# Editing an antibody Fv against a phosphoribosylaminoimidazole carboxylase subunit

The target is the phosphoribosylaminoimidazole carboxylase ATPase subunit from Epsilonproteobacteria.

Target sequence: MKNSNLFEIEQLPQIDSEIFETLIKHKNVTVKKIISNTLKTPQTFVQEEDEFVVLLKGCAKIEINGEIKKLKAGDWLFIPANTTHTLIKTKKTAVWLAVYIY

Starting Fv, numbered sequentially along each chain: VH: QVQLPESGPRLVKPSETLSLTCSVSGESISSSRYAWTWIRQHPGKGLEWIGNIYSDGTTYYSPSLKTRLTISIDTSKNQFYLRLNSATAADTAVYYCARAVIIYSRGDPIARVPDVWGQGTTVTVSS VL: DIVMTQSPLSLPVTPGEPASISCRSSQSLLNSHRFNLLDWYLQKPGQSPQLLIYLAKLRASGVPDRFSGSGSGTYFTLKISRVEAEDVGVYYCMQSFQGTSTFGQGTKVEIK

Computed backbone of the complex, before any changes:
Amino acid sequence: MKNSNLFEIEQLPQIDSEIFETLIKHKNVTVKKIISNTLKTPQTFVQEEDEFVVLLKGCAKIEINGEIKKLKAGDWLFIPANTTHTLIKTKKTAVWLAVYIY
Amino acid sequence: QVQLPESGPRLVKPSETLSLTCSVSGESISSSRYAWTWIRQHPGKGLEWIGNIYSDGTTYYSPSLKTRLTISIDTSKNQFYLRLNSATAADTAVYYCARAVIIYSRGDPIARVPDVWGQGTTVTVSS
Amino acid sequence: DIVMTQSPLSLPVTPGEPASISCRSSQSLLNSHRFNLLDWYLQKPGQSPQLLIYLAKLRASGVPDRFSGSGSGTYFTLKISRVEAEDVGVYYCMQSFQGTSTFGQGTKVEIK
């Protein structure tokens, strides 16, 4: 059996795009791995769930509630349900773990 | 600062084509972040949505105007356009352009929301 | 074609008092991601419309806390907890379900 590793990238998305992979879906919790490849076009998000997200690899710039946050590997955010946020850009290949709780 | 001035002839004769330009500044119209929208308001009346266009040229039109309506985009000039054929007095209105932000949830586009509007331009269709 | 119906069409208000506007759609605006595709706009006298509330309940940037939106499916409400003089104008709901949009008729809010 092969161990699962969040840093293993089996499919790199196109430049300026993302891939979302569901790792766990259990009761009120969904866990996703996200791979962002050099995002340059800002994207605005909202979801009905609370979100805990951690940046595992790369760098990112996010706007939440009018405040810009610069993230490096190891940084995390808690984004409450129904909170609109904009992913402004990422550097190179960014790897995220997102936990959605409803 | 995003600005969306509307321009074009303010007087159009019946049966002629109503043509307007929205010049976008402070934002790239080629960005997939937004859709670009036309809305109008007849004298003393409420708002009427006309249609929108995406940076890839995809359009959605109001069913009541669809047969006369063309919305187009020129990314090199950072402009988008309204053409309404066979104008009648019923087309007399203030015309607005607007930017609509595209909102995503878990990677899927779920909404487009007009968040910035131009100042509007009055077009009169009269002989 | 989704019809949007606002009530009331005219709403005289006294500053400091609450106000409420309703909007009803001819079909559900709840999408597959469980968001209601309903927005609220204010057009102040002589101005372009401005976004107040999007996705039925989210305040746009810079919009005061006294504005709130609620509702789901086919019935939606915009509330102003304490009306101020600058809140006069025409309020519109707009749906954006299925690729096209339609506005309600508008609700004129004015000082008594």

Every structure here, and every verdict on whether binding rises, falls or holds, comes from computation rather than measurement.

## Step 1: heavy-chain I103→T

Heavy-chain I103, in CDR-H3, rests against target V46. Replacing it with threonine is predicted to be deleterious. No reliable binding pose emerges, but a smaller, polar side chain is plausibly a poorer partner for valine.

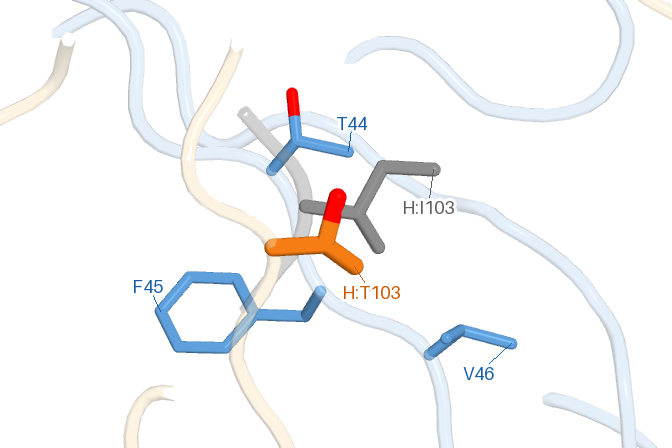
Heavy-chain I103→T near target T44, F45 and V46, with the old side chain gray, the new one orange and target residues blue. The close-ups each come from a single predicted structure, whose polar contacts are dashed; the discussion ignores those that don't recur across predictions.

## Step 2: light-chain K57→R

Light-chain K57, in CDR-L2, only grazes target N82. With arginine here, the design underperforms in silico. The new side chain hydrogen-bonds to N82, so the contacts do not explain the loss.

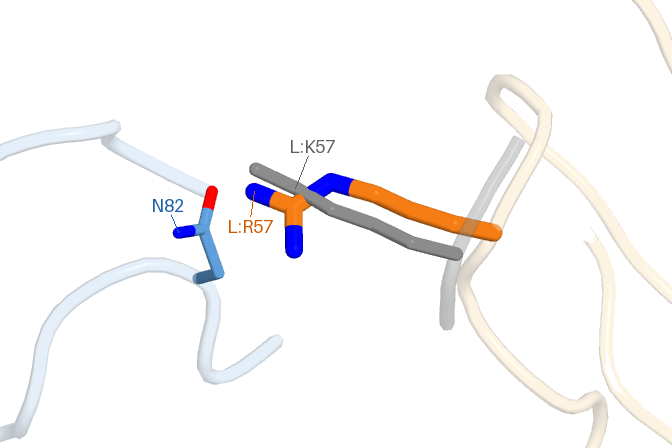
Light-chain K57→R beside target N82.

## Step 3: heavy-chain Y104→E + I110→E + light-chain K57→V

Heavy-chain Y104 lies against target Q43, T44 and F45 and pairs its backbone with T44 and V46. Heavy-chain I110 brushes target V46, and light-chain K57 brushes N82. Together, the replacements are predicted to strongly destabilize the complex. The variant cannot be placed with confidence, and no single edit can be blamed.

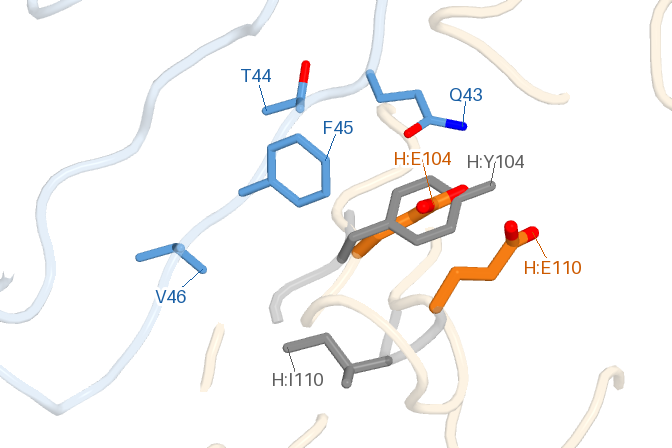
Heavy-chain Y104→E + I110→E with target Q43 through V46.

## Step 4: heavy-chain I103→K

Lysine now replaces the isoleucine that leans on target V46. This variant is predicted to bind far worse. Its pose is uncertain, but the threonine and lysine results both suggest that the position needs a nonpolar side chain.

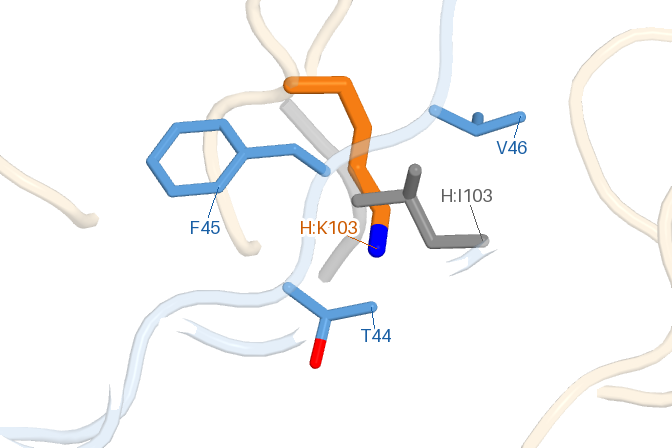
Heavy-chain I103→K near target T44, F45 and V46.

## Step 5: heavy-chain I110→P

Heavy-chain I110, in CDR-H3, makes only glancing contact with target V46. Proline here is predicted to be highly deleterious. There is no dependable pose to inspect, though proline restricts the backbone and may distort the loop.

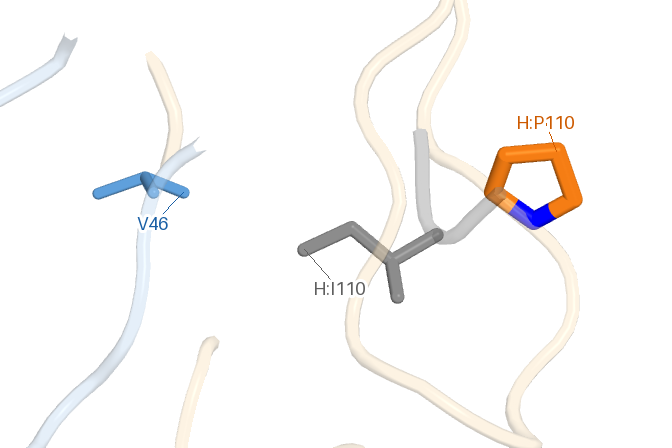
Heavy-chain I110→P laid onto the earlier design's pose, near target V46.

## Step 6: heavy-chain R33→Y + light-chain L55→Y + L58→Y

Heavy-chain R33, in CDR-H1, sits against target P42. In CDR-L2, light-chain L55 skims target V46 and L58 meets N82. The tyrosine variant underperforms badly in silico and finds no convincing pose. The added rings may crowd the interface, but their effects cannot be separated.

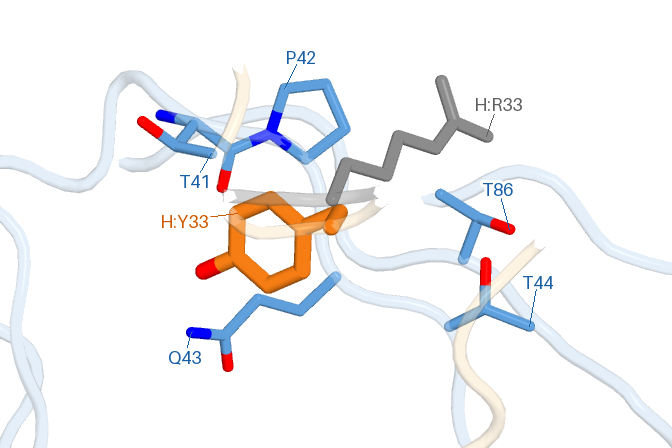
Heavy-chain R33→Y laid onto the earlier design's pose, with target T41 through T44 and T86.

## Step 7: heavy-chain R33→H

The same arginine beside target P42 becomes histidine, with no other edits. The design is predicted to bind far better and replaces the starting Fv as the incumbent.

H33 keeps the P42 contact, adds target Q43 and hydrogen-bonds to the backbone of target D16. Nearby, heavy-chain S31 gains a hydrogen bond to target T41, while light-chain L58 leaves target N82. A compact ring that can hydrogen-bond probably fits this polar site better than a long, flexible arginine.

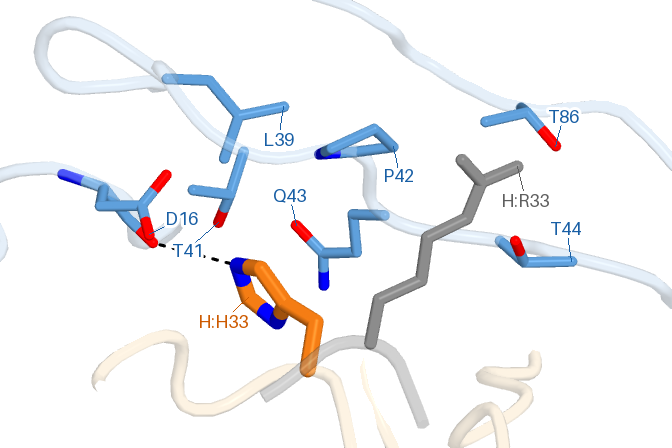
Heavy-chain R33→H among target residues including D16, T41, P42 and Q43.

## Step 8: heavy-chain V101→I + Y104→G + light-chain S32→K

Heavy-chain V101 just reaches target T44, Y104 covers target Q43 and F45, and light-chain S32 has no lasting contact. The combination is predicted to bind worse than the incumbent.

I101 settles against T44, and light-chain K32 remains unengaged. G104 keeps the backbone pairing but has no side chain to pack. That loss, along with glycine's flexibility, is a possible cause.

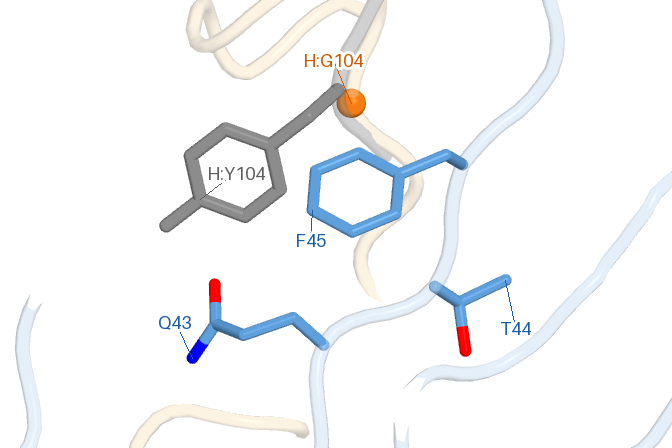
Heavy-chain Y104→G with target Q43, T44 and F45.

## Step 9: light-chain R34→N

Light-chain R34, in CDR-L1, lies along target E48 and forms a salt bridge with it. The replacement is predicted to be neutral, so the incumbent stays. Asparagine still touches E48 and offers a hydrogen bond, which apparently makes up for the lost charge pair.

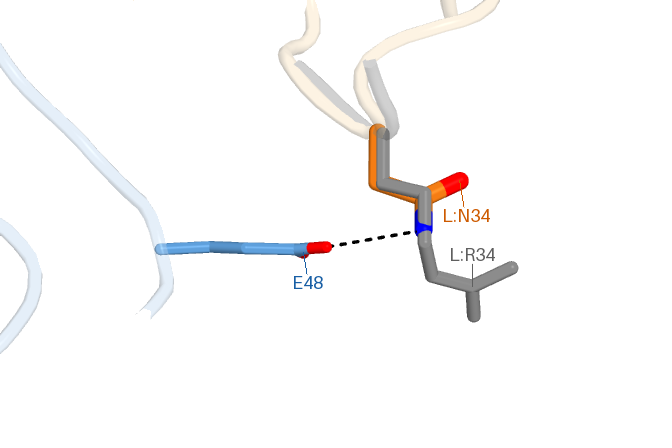
Light-chain R34→N beside target E48.

## Step 10: heavy-chain I102→T + light-chain F35→H + K57→T

Light-chain F35 spans target V46, Q47 and E48. Heavy-chain I102 and light-chain K57 lightly touch target T44 and N82, respectively. The set is predicted to destabilize the complex.

H35 no longer reaches E48, T57 loses steady contact, and T102 stays marginal. Thinner packing may contribute, although the edits are not isolated.

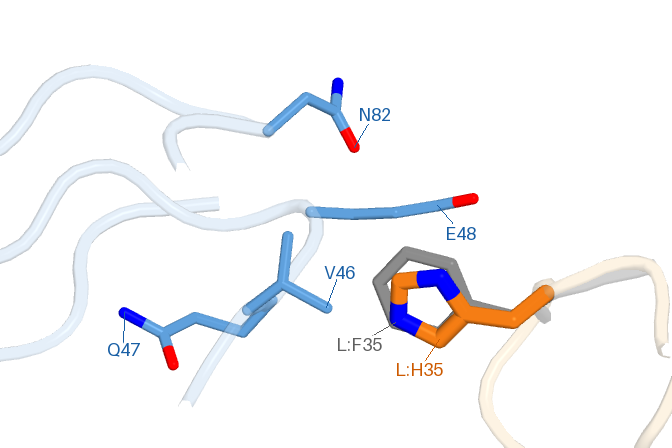
Light-chain F35→H with target V46, Q47, E48 and N82.

## Step 11: heavy-chain R106→V + G107→S + light-chain Y54→S

Heavy-chain R106 forms a salt bridge with target E49, rests on Y100 and makes a backbone hydrogen bond to K32. Its neighbor G107 grazes target F20, and light-chain framework residue Y54 hydrogen-bonds to target T84. The variant roughly matches the incumbent in silico and is not kept.

V106 contacts target F20 and K32, S107 also meets F20, and S54 lets go of T84. New packing may offset the lost polar contacts.

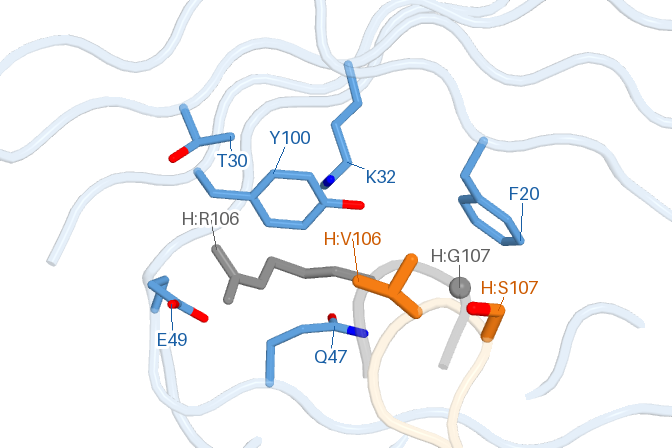
Heavy-chain R106→V + G107→S with target residues including F20, K32, E49 and Y100.

## Step 12: heavy-chain I102→V

Heavy-chain I102, at the fringe of target T44, is trimmed by one carbon. The replacement is predicted to be deleterious. Valine is equally peripheral, while heavy-chain H33 shifts from target P42 to T41. These contacts explain little; isoleucine may help support the loop's shape.

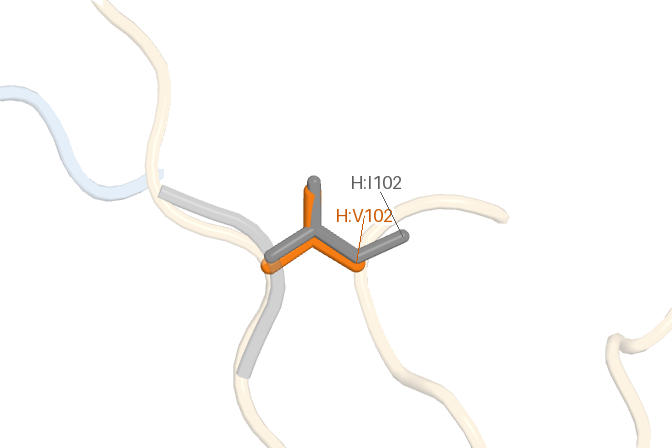
Heavy-chain I102→V, with no target residue close enough to draw.

## Step 13: heavy-chain Y34→R + Y104→E + R106→L

Heavy-chain Y34 skims target P42, Y104 lies on Q43 and F45, and R106 engages K32, E49 and Y100. The combination outperforms the incumbent in silico, and all three replacements carry forward.

R34 hydrogen-bonds to the backbone of target P42. L106 gives up the salt bridge but nestles among target K32, Q47, E49 and Y100. E104 retains the packing and backbone pairing, yet brings its negative charge close to target E18. A net gain like this need not mean that every edit helps.

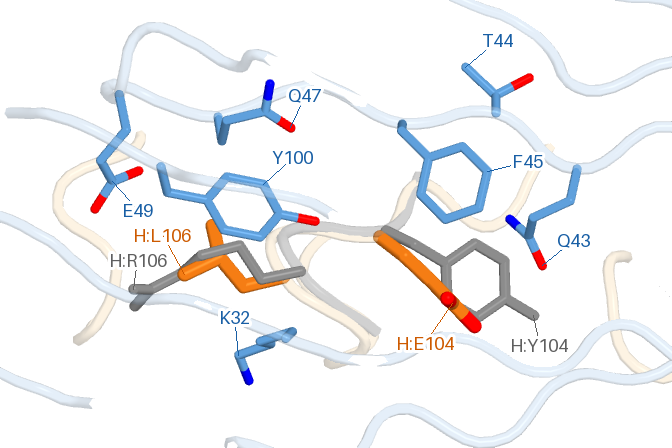
Heavy-chain R106→L + Y104→E with target residues including K32, Q43, F45, E49 and Y100.

## Step 14: heavy-chain E104→Y

Heavy-chain E104, touching target Q43 and F45 and close to E18, reverts to tyrosine. This is predicted to stabilize the complex, giving a new incumbent.

Y104 keeps the backbone pairing and the F45 contact, and light-chain K57 gains a hydrogen bond to target N82. A neutral ring probably suits F45 and relieves repulsion from E18. The previous gain therefore seems to have come despite the glutamate.

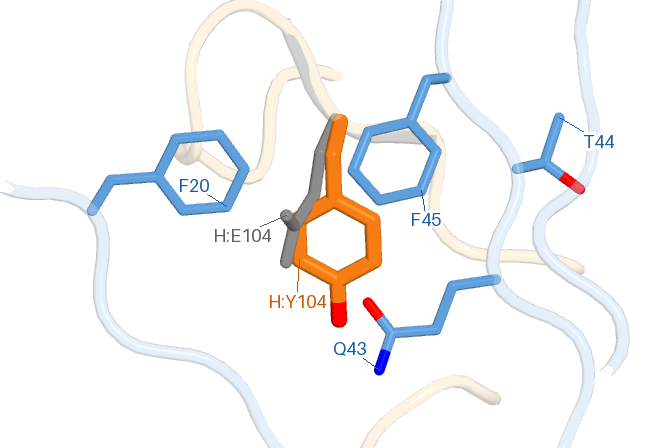
Heavy-chain E104→Y with target F20, Q43, T44 and F45.

## Step 15: heavy-chain S31→G

Heavy-chain S31 touches and hydrogen-bonds to target T41. Glycine is predicted to be neutral and is not adopted. It only brushes target D16 and T41, but heavy-chain S32 gains a backbone hydrogen bond to D16, which may compensate.

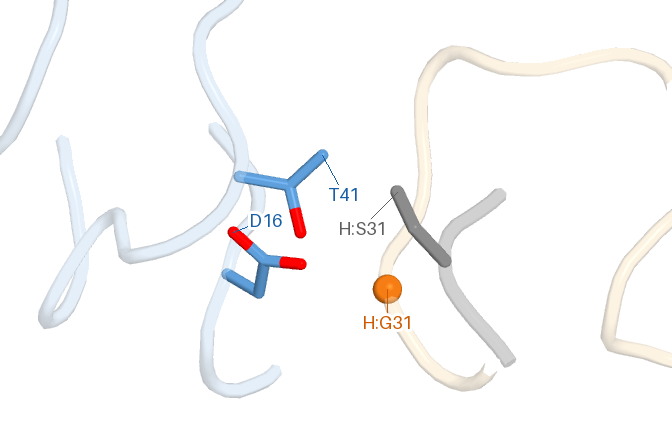
Heavy-chain S31→G near target D16 and T41.

## Step 16: heavy-chain G107→Y + light-chain F35→L + L58→I

Heavy-chain G107 borders target F20. Light-chain F35 covers target V46 through E48, and light-chain L58 also meets V46. The variant is predicted to bind far worse.

Y107 presses against F20, but I58 moves to target T84, and L35 merely grazes V46 and N82. Losing the light-chain packing around V46 is a plausible cause, though the bulk added at 107 could also matter.

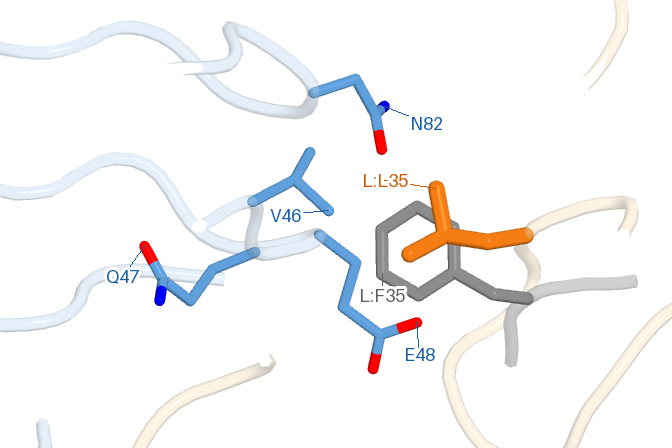
Light-chain F35→L with target V46, Q47, E48 and N82.

## Step 17: heavy-chain L106→R

Heavy-chain L106, seated among target K32, Q47, E49 and Y100, returns to arginine. The reversion underperforms in silico, so leucine stays.

Arginine restores the E49 salt bridge but loses the packing against K32 and Q47. This isolated comparison suggests that a snug fit is worth more here than the charge pair, perhaps partly because K32 is itself positive.

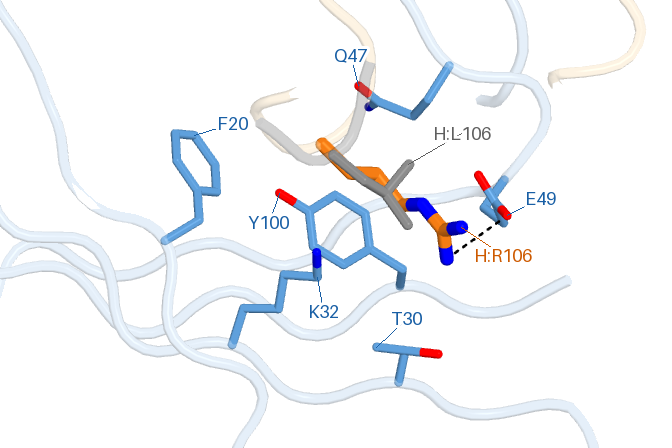
Heavy-chain L106→R with target residues including K32, Q47, E49 and Y100.

## The resulting design: heavy-chain R33→H + Y34→R + R106→L

The best design overall is the incumbent from step 14, which is predicted to bind far better than the starting Fv and has a confidently modelled interface.

Final sequence: VH: QVQLPESGPRLVKPSETLSLTCSVSGESISSSHRAWTWIRQHPGKGLEWIGNIYSDGTTYYSPSLKTRLTISIDTSKNQFYLRLNSATAADTAVYYCARAVIIYSLGDPIARVPDVWGQGTTVTVSS VL: DIVMTQSPLSLPVTPGEPASISCRSSQSLLNSHRFNLLDWYLQKPGQSPQLLIYLAKLRASGVPDRFSGSGSGTYFTLKISRVEAEDVGVYYCMQSFQGTSTFGQGTKVEIK

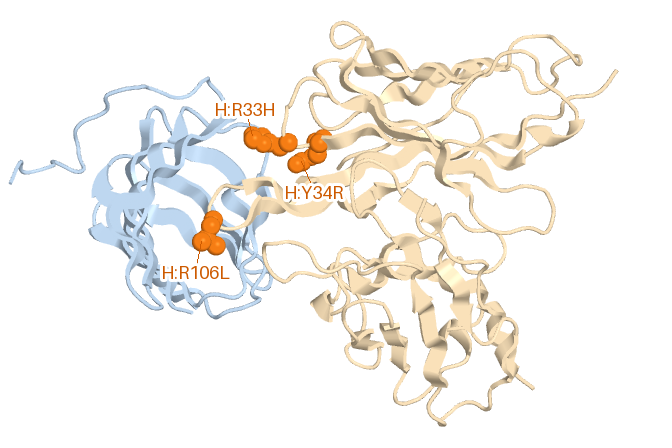
The whole final complex, with the target pale blue, the binder pale orange and side chains that differ from the start as orange spheres.

## What this target wants from a binder

The predictions favor a CDR-H3 that pairs its backbone with the target strand at T44 and V46. Tyrosine at heavy-chain 104 suits target F45, and leucine at heavy-chain 106 fits between target K32 and Y100 better than arginine does.

In CDR-H1, they favor a compact, hydrogen-bonding histidine at heavy-chain 33, reaching target D16 and Q43. Heavy-chain R34 bonds to target P42, although it is never tested alone. Light-chain F35 covers target V46 through E48 and looks worth keeping, on the evidence of combined edits only. Light-chain 34 accepts arginine or asparagine opposite target E48, and heavy-chain 31 tolerates glycine.

The predictions argue against polar or charged residues at heavy-chain 103, negative charge at 104, proline at 110 and a shorter side chain at 102. They also disfavor arginine at light-chain 57, where an extra hydrogen bond comes with weaker predicted binding.